The target is a bacterial protein containing an SRPBCC domain. Its binding site combines strands bearing basic side chains with a hydrophobic patch formed by neighboring loops and a helical segment.

Target sequence: MSAKTTRRFFSRETEVEVDIHAAAATVWALLTDGAAYPRWTATVVSLEGKIAVGERLKLRSSLDPKRTFTLKVRVCEAQERLVWGDAMGQRTYELASSAPGVVRFRMHEKIGGPIFPLFASMIPPFDESFDRFAADLKKEAETRAHDGAPRGEPAGSA

Starting design, a 91-residue minibinder: NAEEIEDELEDAEEQLRQLLYFMRIFLAYMAGQPPPPEPPPENPPVDAEEFRKFLAKMSEKARKKALAYMIAFMMYIMAKIARARARRARQ

Co-folded model of the target and the binder:
């Protein structure tokens, strides 16, 4: 908890960070499986397209489910950084090792540009949606880490 | 590098398309006419109806200032596109 928003005349940035008790690979698999997003987060209605540099994605967000946003994948560095955006904004997901078995997830979005001041008051805040996304990701990743943890004991335990 | 120049140009051209779309809505509103029938550009920052409601709440003085601002930023974006095209041509 809690997303932070910084407002400037030509831009607005929203950011949230959370520690996730799962491997970076587990979190990365969730971030890069676009079709699966609606199954684990209430913040995404759909995300279509291949998550690879140069590909275009079609996002429908719960914040505005009537609109489809077309976004270009700009960076896709496995288990480290995923970036996509359009002419007015850019979304960044970052993973960094925090401690053994713990990954620090950061989510950041900057919207802005020359025409941003005309529309700034009409664009809803992202803070609650970012908090929800981070919480949903943490819950799903930690569930998978728990369920998928190596259990040597089906054959060799007990 | 060439991909950075192409991304800059693509973004600036889309910013111009967005600005022109909303300028046409603005001008139609000021003339007492319905918004133009053309489809919105990719990823408009707000929908046209929300923008018209916003215009209706502004004072006439504020609307004149906003239009002057839009014209100034149109010229800024056009210059940005021209510079990016020149850089692309040199590589």

All structures and binding outcomes described here were computed, and none was measured. The binder began with helix 1 lying against target R56, K72, R74 and A87, a long loop crossing target F69 and T70, and helices 2 and 3 covering the patch from target P114 to M122. Swaps always refer to binder residues, and the starting design served as the initial running best.

The first variant was Q15→R + V46→F. Q15 in helix 1 had hydrogen-bonded to the target's A87 backbone and touched P114, while V46 in the loop rested on target F119 and M122. Predicted binding was much weaker. Arginine kept the hydrogen bond and phenylalanine also reached target I123, but binder Y69 lost its bond to the target's P114 backbone. Extra bulk may have shifted the fit.

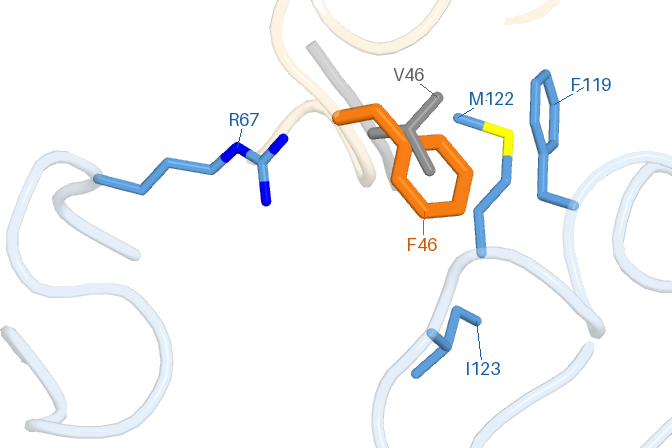
V46→F beside target R67, F119, M122 and I123, with the old side chain gray, the new one orange and target residues blue. Only one of the repeated predictions is pictured each time, with dashes for its possible hydrogen bonds; the text goes by what most predictions agree on, which may be fewer bonds.

Next came E50→K + F51→L + I77→F. In helix 2, E50 had grazed target M122 and F51 lay on target F119; I77 in helix 3 touched target P114. The calculation disfavored this combination. The new phenylalanine added target I115, but leucine settled on M122 and binder V46 also left F119, suggesting that uncovering this ring was costly.

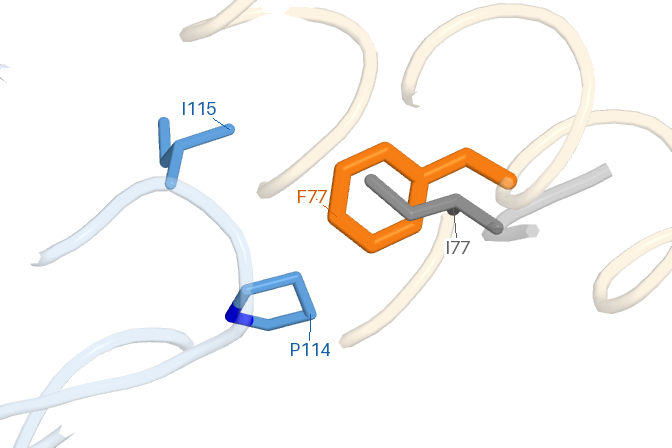
I77→F with target P114 and I115.

Q15→F + P44→D + V46→W revisited the contacts of Q15 with target A87 and V46 with target F119, and replaced a loop proline whose backbone bonded to target R67. The modelled interaction got far weaker. No reliable pose emerged, so lost hydrogen bonding, a looser loop and crowding all remained possible causes.

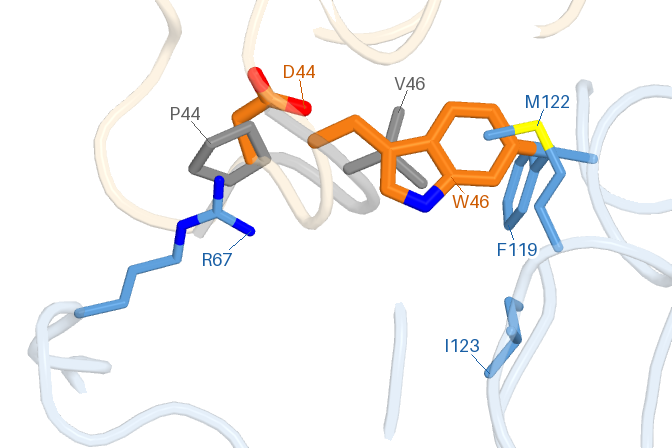
V46→W and P44→D near target R67, F119, M122 and I123.

In D7→K + L19→M, both in helix 1, the aspartate had formed a salt bridge with target K72 and the leucine had leaned on target I115. Predicted binding weakened. Methionine preserved the I115 contact, whereas lysine lost the bridge and sat near target R74, making charge repulsion the likelier explanation.

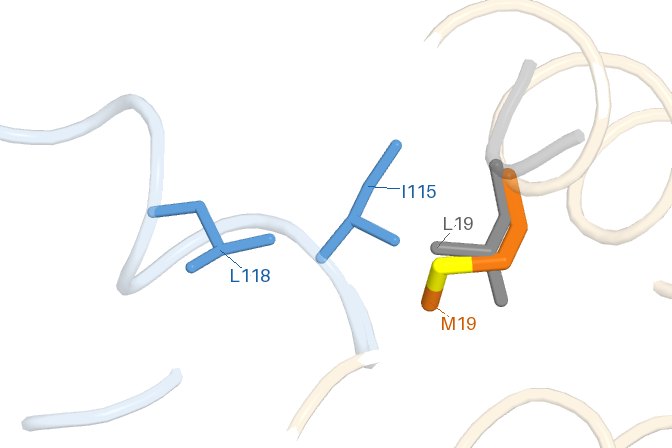
L19→M with target I115 and L118.

D11→S + Y69→A + F73→E changed the salt-bridge partner of target R74 and two helix 3 aromatics. Y69 had bonded to the target's P114 backbone and covered P117 and L118, while F73 met target F10 and P114. This was computed to be highly unfavorable. The bridge vanished, alanine made no lasting contact, and glutamate retained only P114, probably a poor home for a charge.

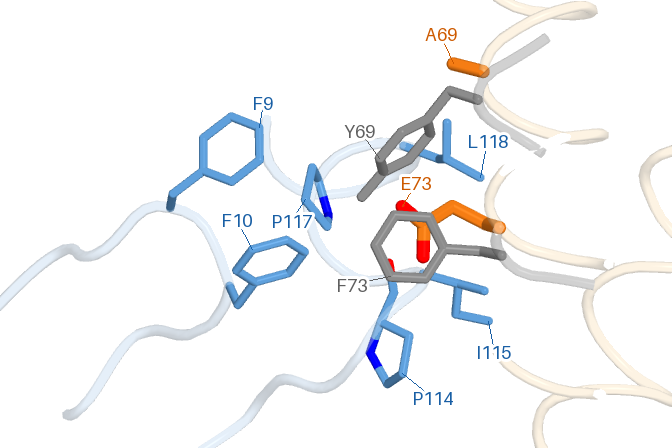
Y69→A and F73→E among target F10, P114, P117 and L118.

F54→W + M70→F enlarged side chains that sat on target M122 and L118, respectively. Predicted binding was essentially unchanged, and the running best stayed. Both rings kept those partners, although binder Y69 lost its hydrogen bond. These positions seemed to tolerate larger hydrophobic groups without profiting from them.

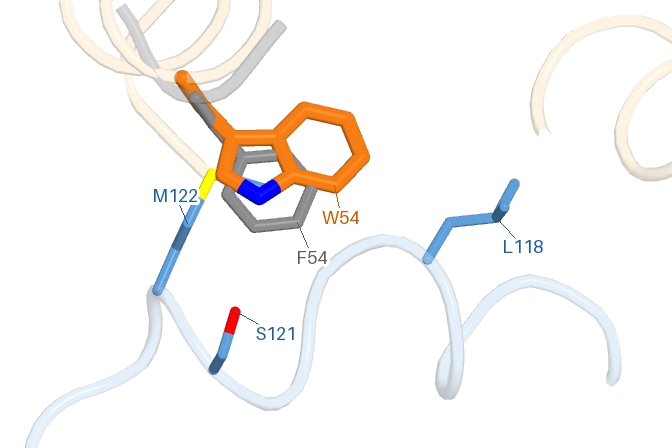
F54→W near target L118, S121 and M122.

N43→W + F51→V altered the helix 2 contact with target F119 and a loop asparagine that nestled against target F69, hydrogen-bonding to the T70 backbone and to D86. The calculation strongly disfavored the variant and could not place it confidently. Tryptophan probably could not reproduce the compact amide's bonding, though shrinking F51 may also have mattered.

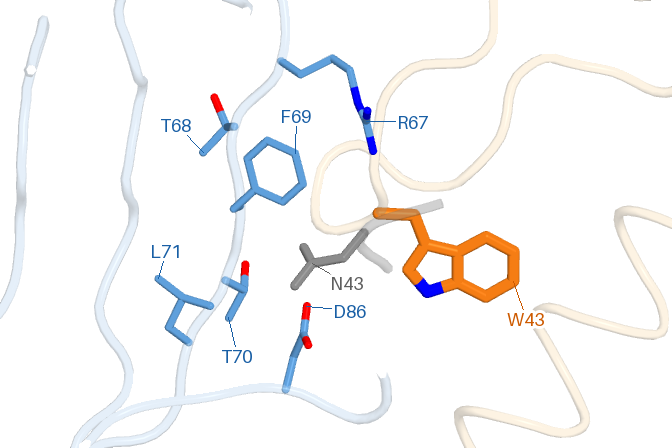
N43→W, laid onto the earlier design's pose, with target F69, T70 and D86.

With D11→V + V46→Y + F54→H, the residues replaced had bridged to target R74, touched target F119 and M122, and rested on M122, respectively. The modelled interaction weakened. Tyrosine and histidine kept the old partners, and valine still touched target A87. The missing salt bridge offered the simplest explanation, though another ring at 46 may have contributed.

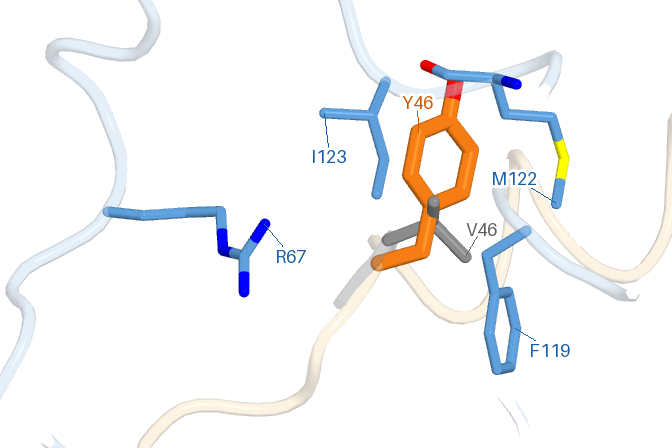
V46→Y beside target F119, M122 and I123.

E42→I + A62→D replaced a loop glutamate that paired with target R56 and touched T70, along with a helix 3 alanine lacking stable target contact. Predicted binding was stronger, and this became the running best. Isoleucine merely brushed target T70, aspartate found no partner, and binder Y69 slipped off target L118. The contacts did not explain the gain, though the E42 bridge was evidently dispensable here.

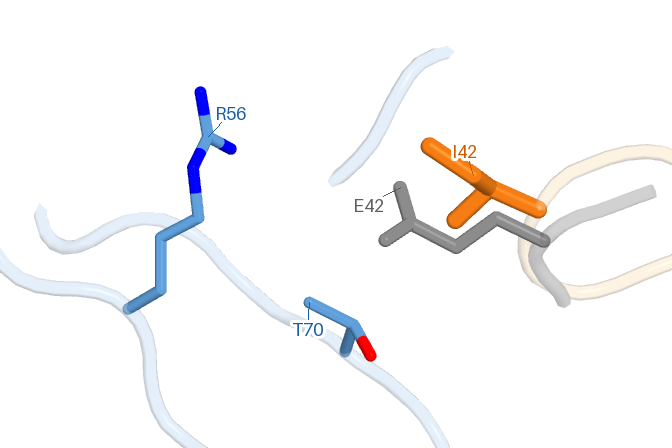
E42→I with target R56 and T70.

On that background, D11→S + R17→A changed the partner of target R74 and a helix 1 arginine with no persistent target contact. The pair was computed to be unfavorable. Serine only skimmed target A87 and alanine engaged nothing, again pointing to the lost salt bridge.

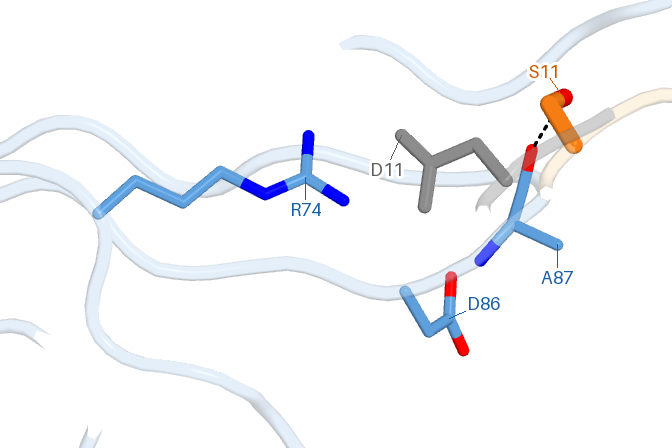
D11→S near target R74, D86 and A87.

A66→V + Y69→A followed in helix 3, where A66 had grazed target L118 and Y69 now had no consistent contact. The modelled interaction got weaker. Valine still only grazed L118, and alanine made no stable contact. Little visible change accounted for this, although the tyrosine may have contributed intermittently or supported the fold.

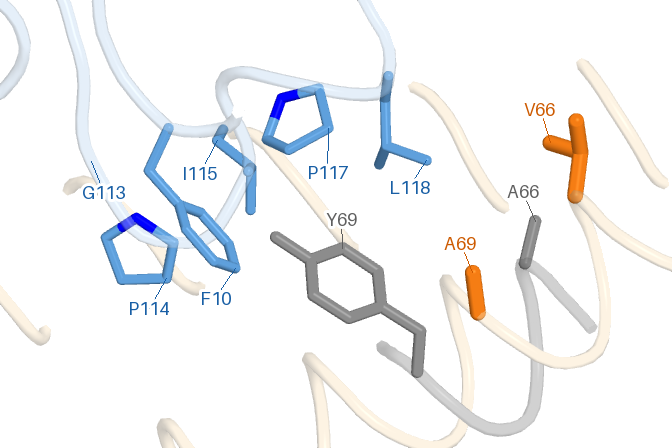
Y69→A and A66→V with target P114, P117 and L118.

E10→D + F22→Q + Y69→F changed that tyrosine and two helix 1 residues: E10 had bridged target R56 and K72, and F22 had lain against target F119. Predicted binding fell sharply. The new phenylalanine met target F9 and P117, but the other two positions disengaged. Aspartate was probably too short, and glutamine too polar to replace a ring.

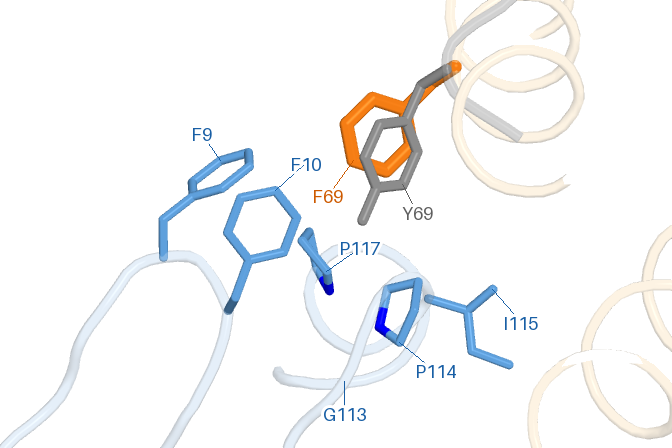
Y69→F near target F9, F10, P114 and P117.

D7→S + E14→T took two acids from helix 1, one paired with target K72 and the other resting on target A87. This variant was disfavored by the calculation. Threonine kept A87, but serine lost its partner and binder E10 also let go of K72, suggesting that the acids held this lysine cooperatively.

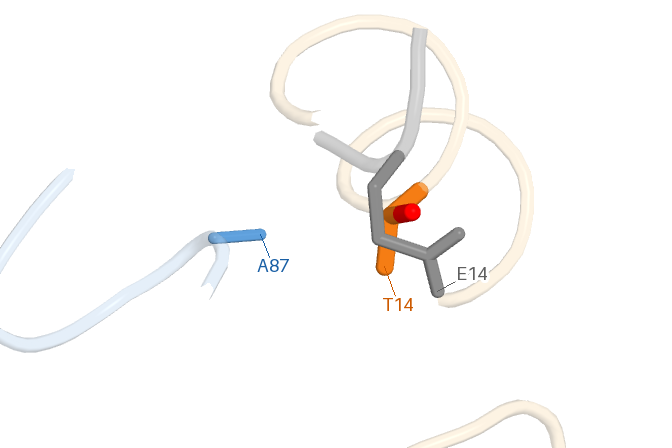
E14→T beside target A87.

In F51→V + A66→T, the original residues had covered target F119 and brushed target L118, respectively. The modelled interaction became much weaker. Threonine still brushed L118, valine only skimmed target M122, and binder N43 lost target F69 and D86. Despite new contacts from binder P44 and E50, removing the ring may have unsettled the neighboring loop.

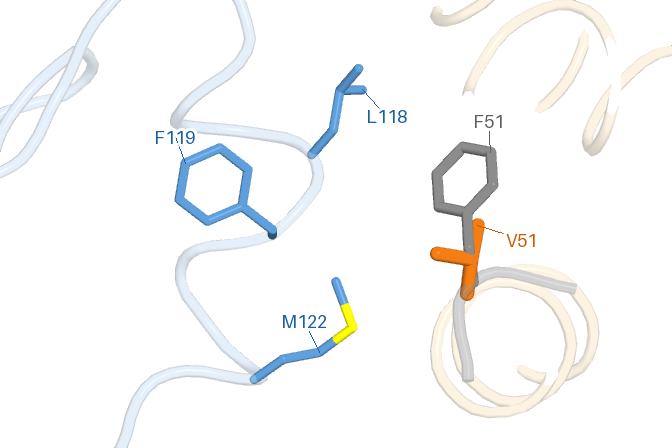
F51→V with target L118, F119 and M122.

Q18→Y + Y69→R replaced a helix 1 glutamine lightly touching target M88 and I115, plus the loosely engaged tyrosine. Predicted binding was weaker. The new tyrosine settled against target A87, M88 and I115, while arginine just reached target F9. A charge beside the hydrophobic patch may have outweighed the added packing.

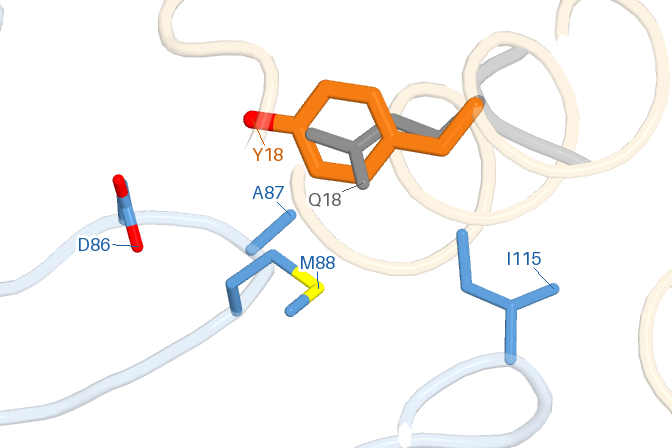
Q18→Y among target D86, A87, M88 and I115.

E10→R + N43→K put positive charges where E10 had bridged target R56 and K72 and N43 had bonded to target T70 and D86. The calculation heavily disfavored it, and no dependable pose was found. Repulsion from the basic strands and disrupted loop hydrogen bonds were both plausible causes.

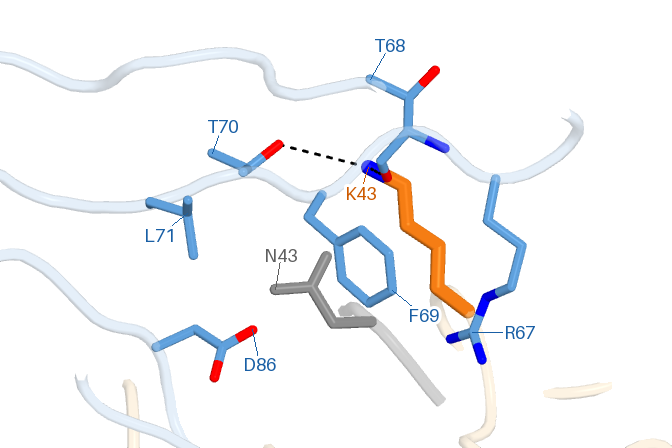
N43→K near target R67, F69, T70 and D86.

D11→E + I77→V lengthened the acid that met target R74 and A87 and shortened the side chain on target P114. The modelled interaction weakened. Glutamate kept the bridge but left A87, and valine hardly reached P114, so even conservative swaps apparently loosened the fit.

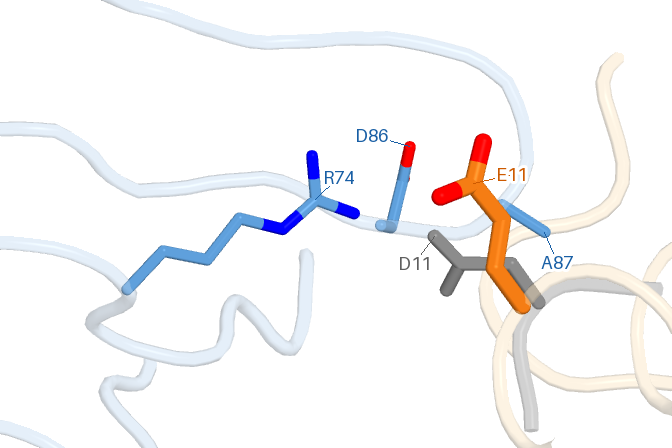
D11→E with target R74, D86 and A87.

P37→E + V46→A + A66→V changed a loop proline without lasting target contact, the valine on target F119 and M122, and the alanine grazing target L118. Predicted binding strengthened, giving a new running best. Glutamate found no partner, alanine kept F119, and V66 now packed against L118, as did binder Y69. Binder Q18 and P45 gained target I115. A smaller residue at 46 may have let the surfaces settle together, but no swap was isolated, and A66→V had earlier been disfavored alongside Y69→A.

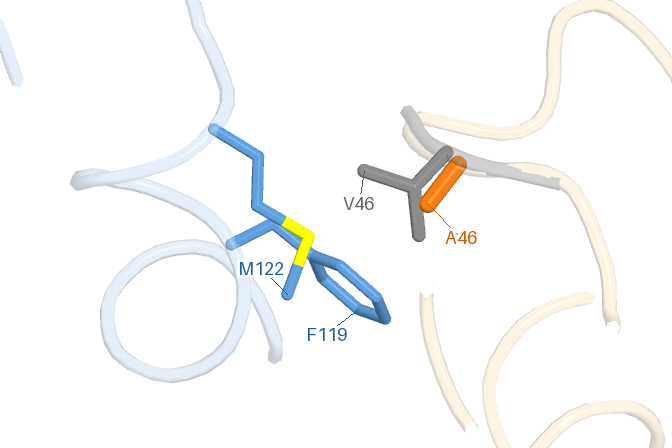
V46→A beside target F119 and M122.

That variant was the best overall, with a confidently modelled interface and much stronger predicted binding than the start. It carried P37→E + E42→I + V46→A + A62→D + A66→V.

Final sequence: NAEEIEDELEDAEEQLRQLLYFMRIFLAYMAGQPPPEEPPPINPPADAEEFRKFLAKMSEKDRKKVLAYMIAFMMYIMAKIARARARRARQ

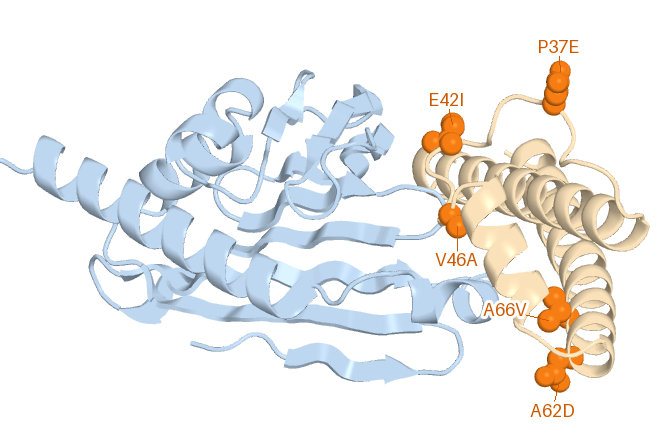
The final complex, with the target pale blue, the binder pale orange and side chains that differ from the start as orange spheres.

Because swaps always came in groups, the preferences at individual positions remained inferences. Against target R56, K72 and R74, the predictions favored an acidic face on helix 1, with aspartate at 7 and 11 and the longer glutamate at 10. In the loop they favored N43, whose amide bonded to target T70 and D86, and a small residue at 46.

On the hydrophobic patch, they favored binder F22 and F51 against target F119, Y69 and F73 around target P114, and aliphatic packing from L19, V66 and I77. Positions 54 and 70 accepted larger hydrophobic side chains without predicted gain. The changes to avoid, on these predictions, were neutralizing or reversing the acids at 7, 10 and 11, replacing N43, putting a ring at 46, shrinking F51, and introducing charges at 69 or 73.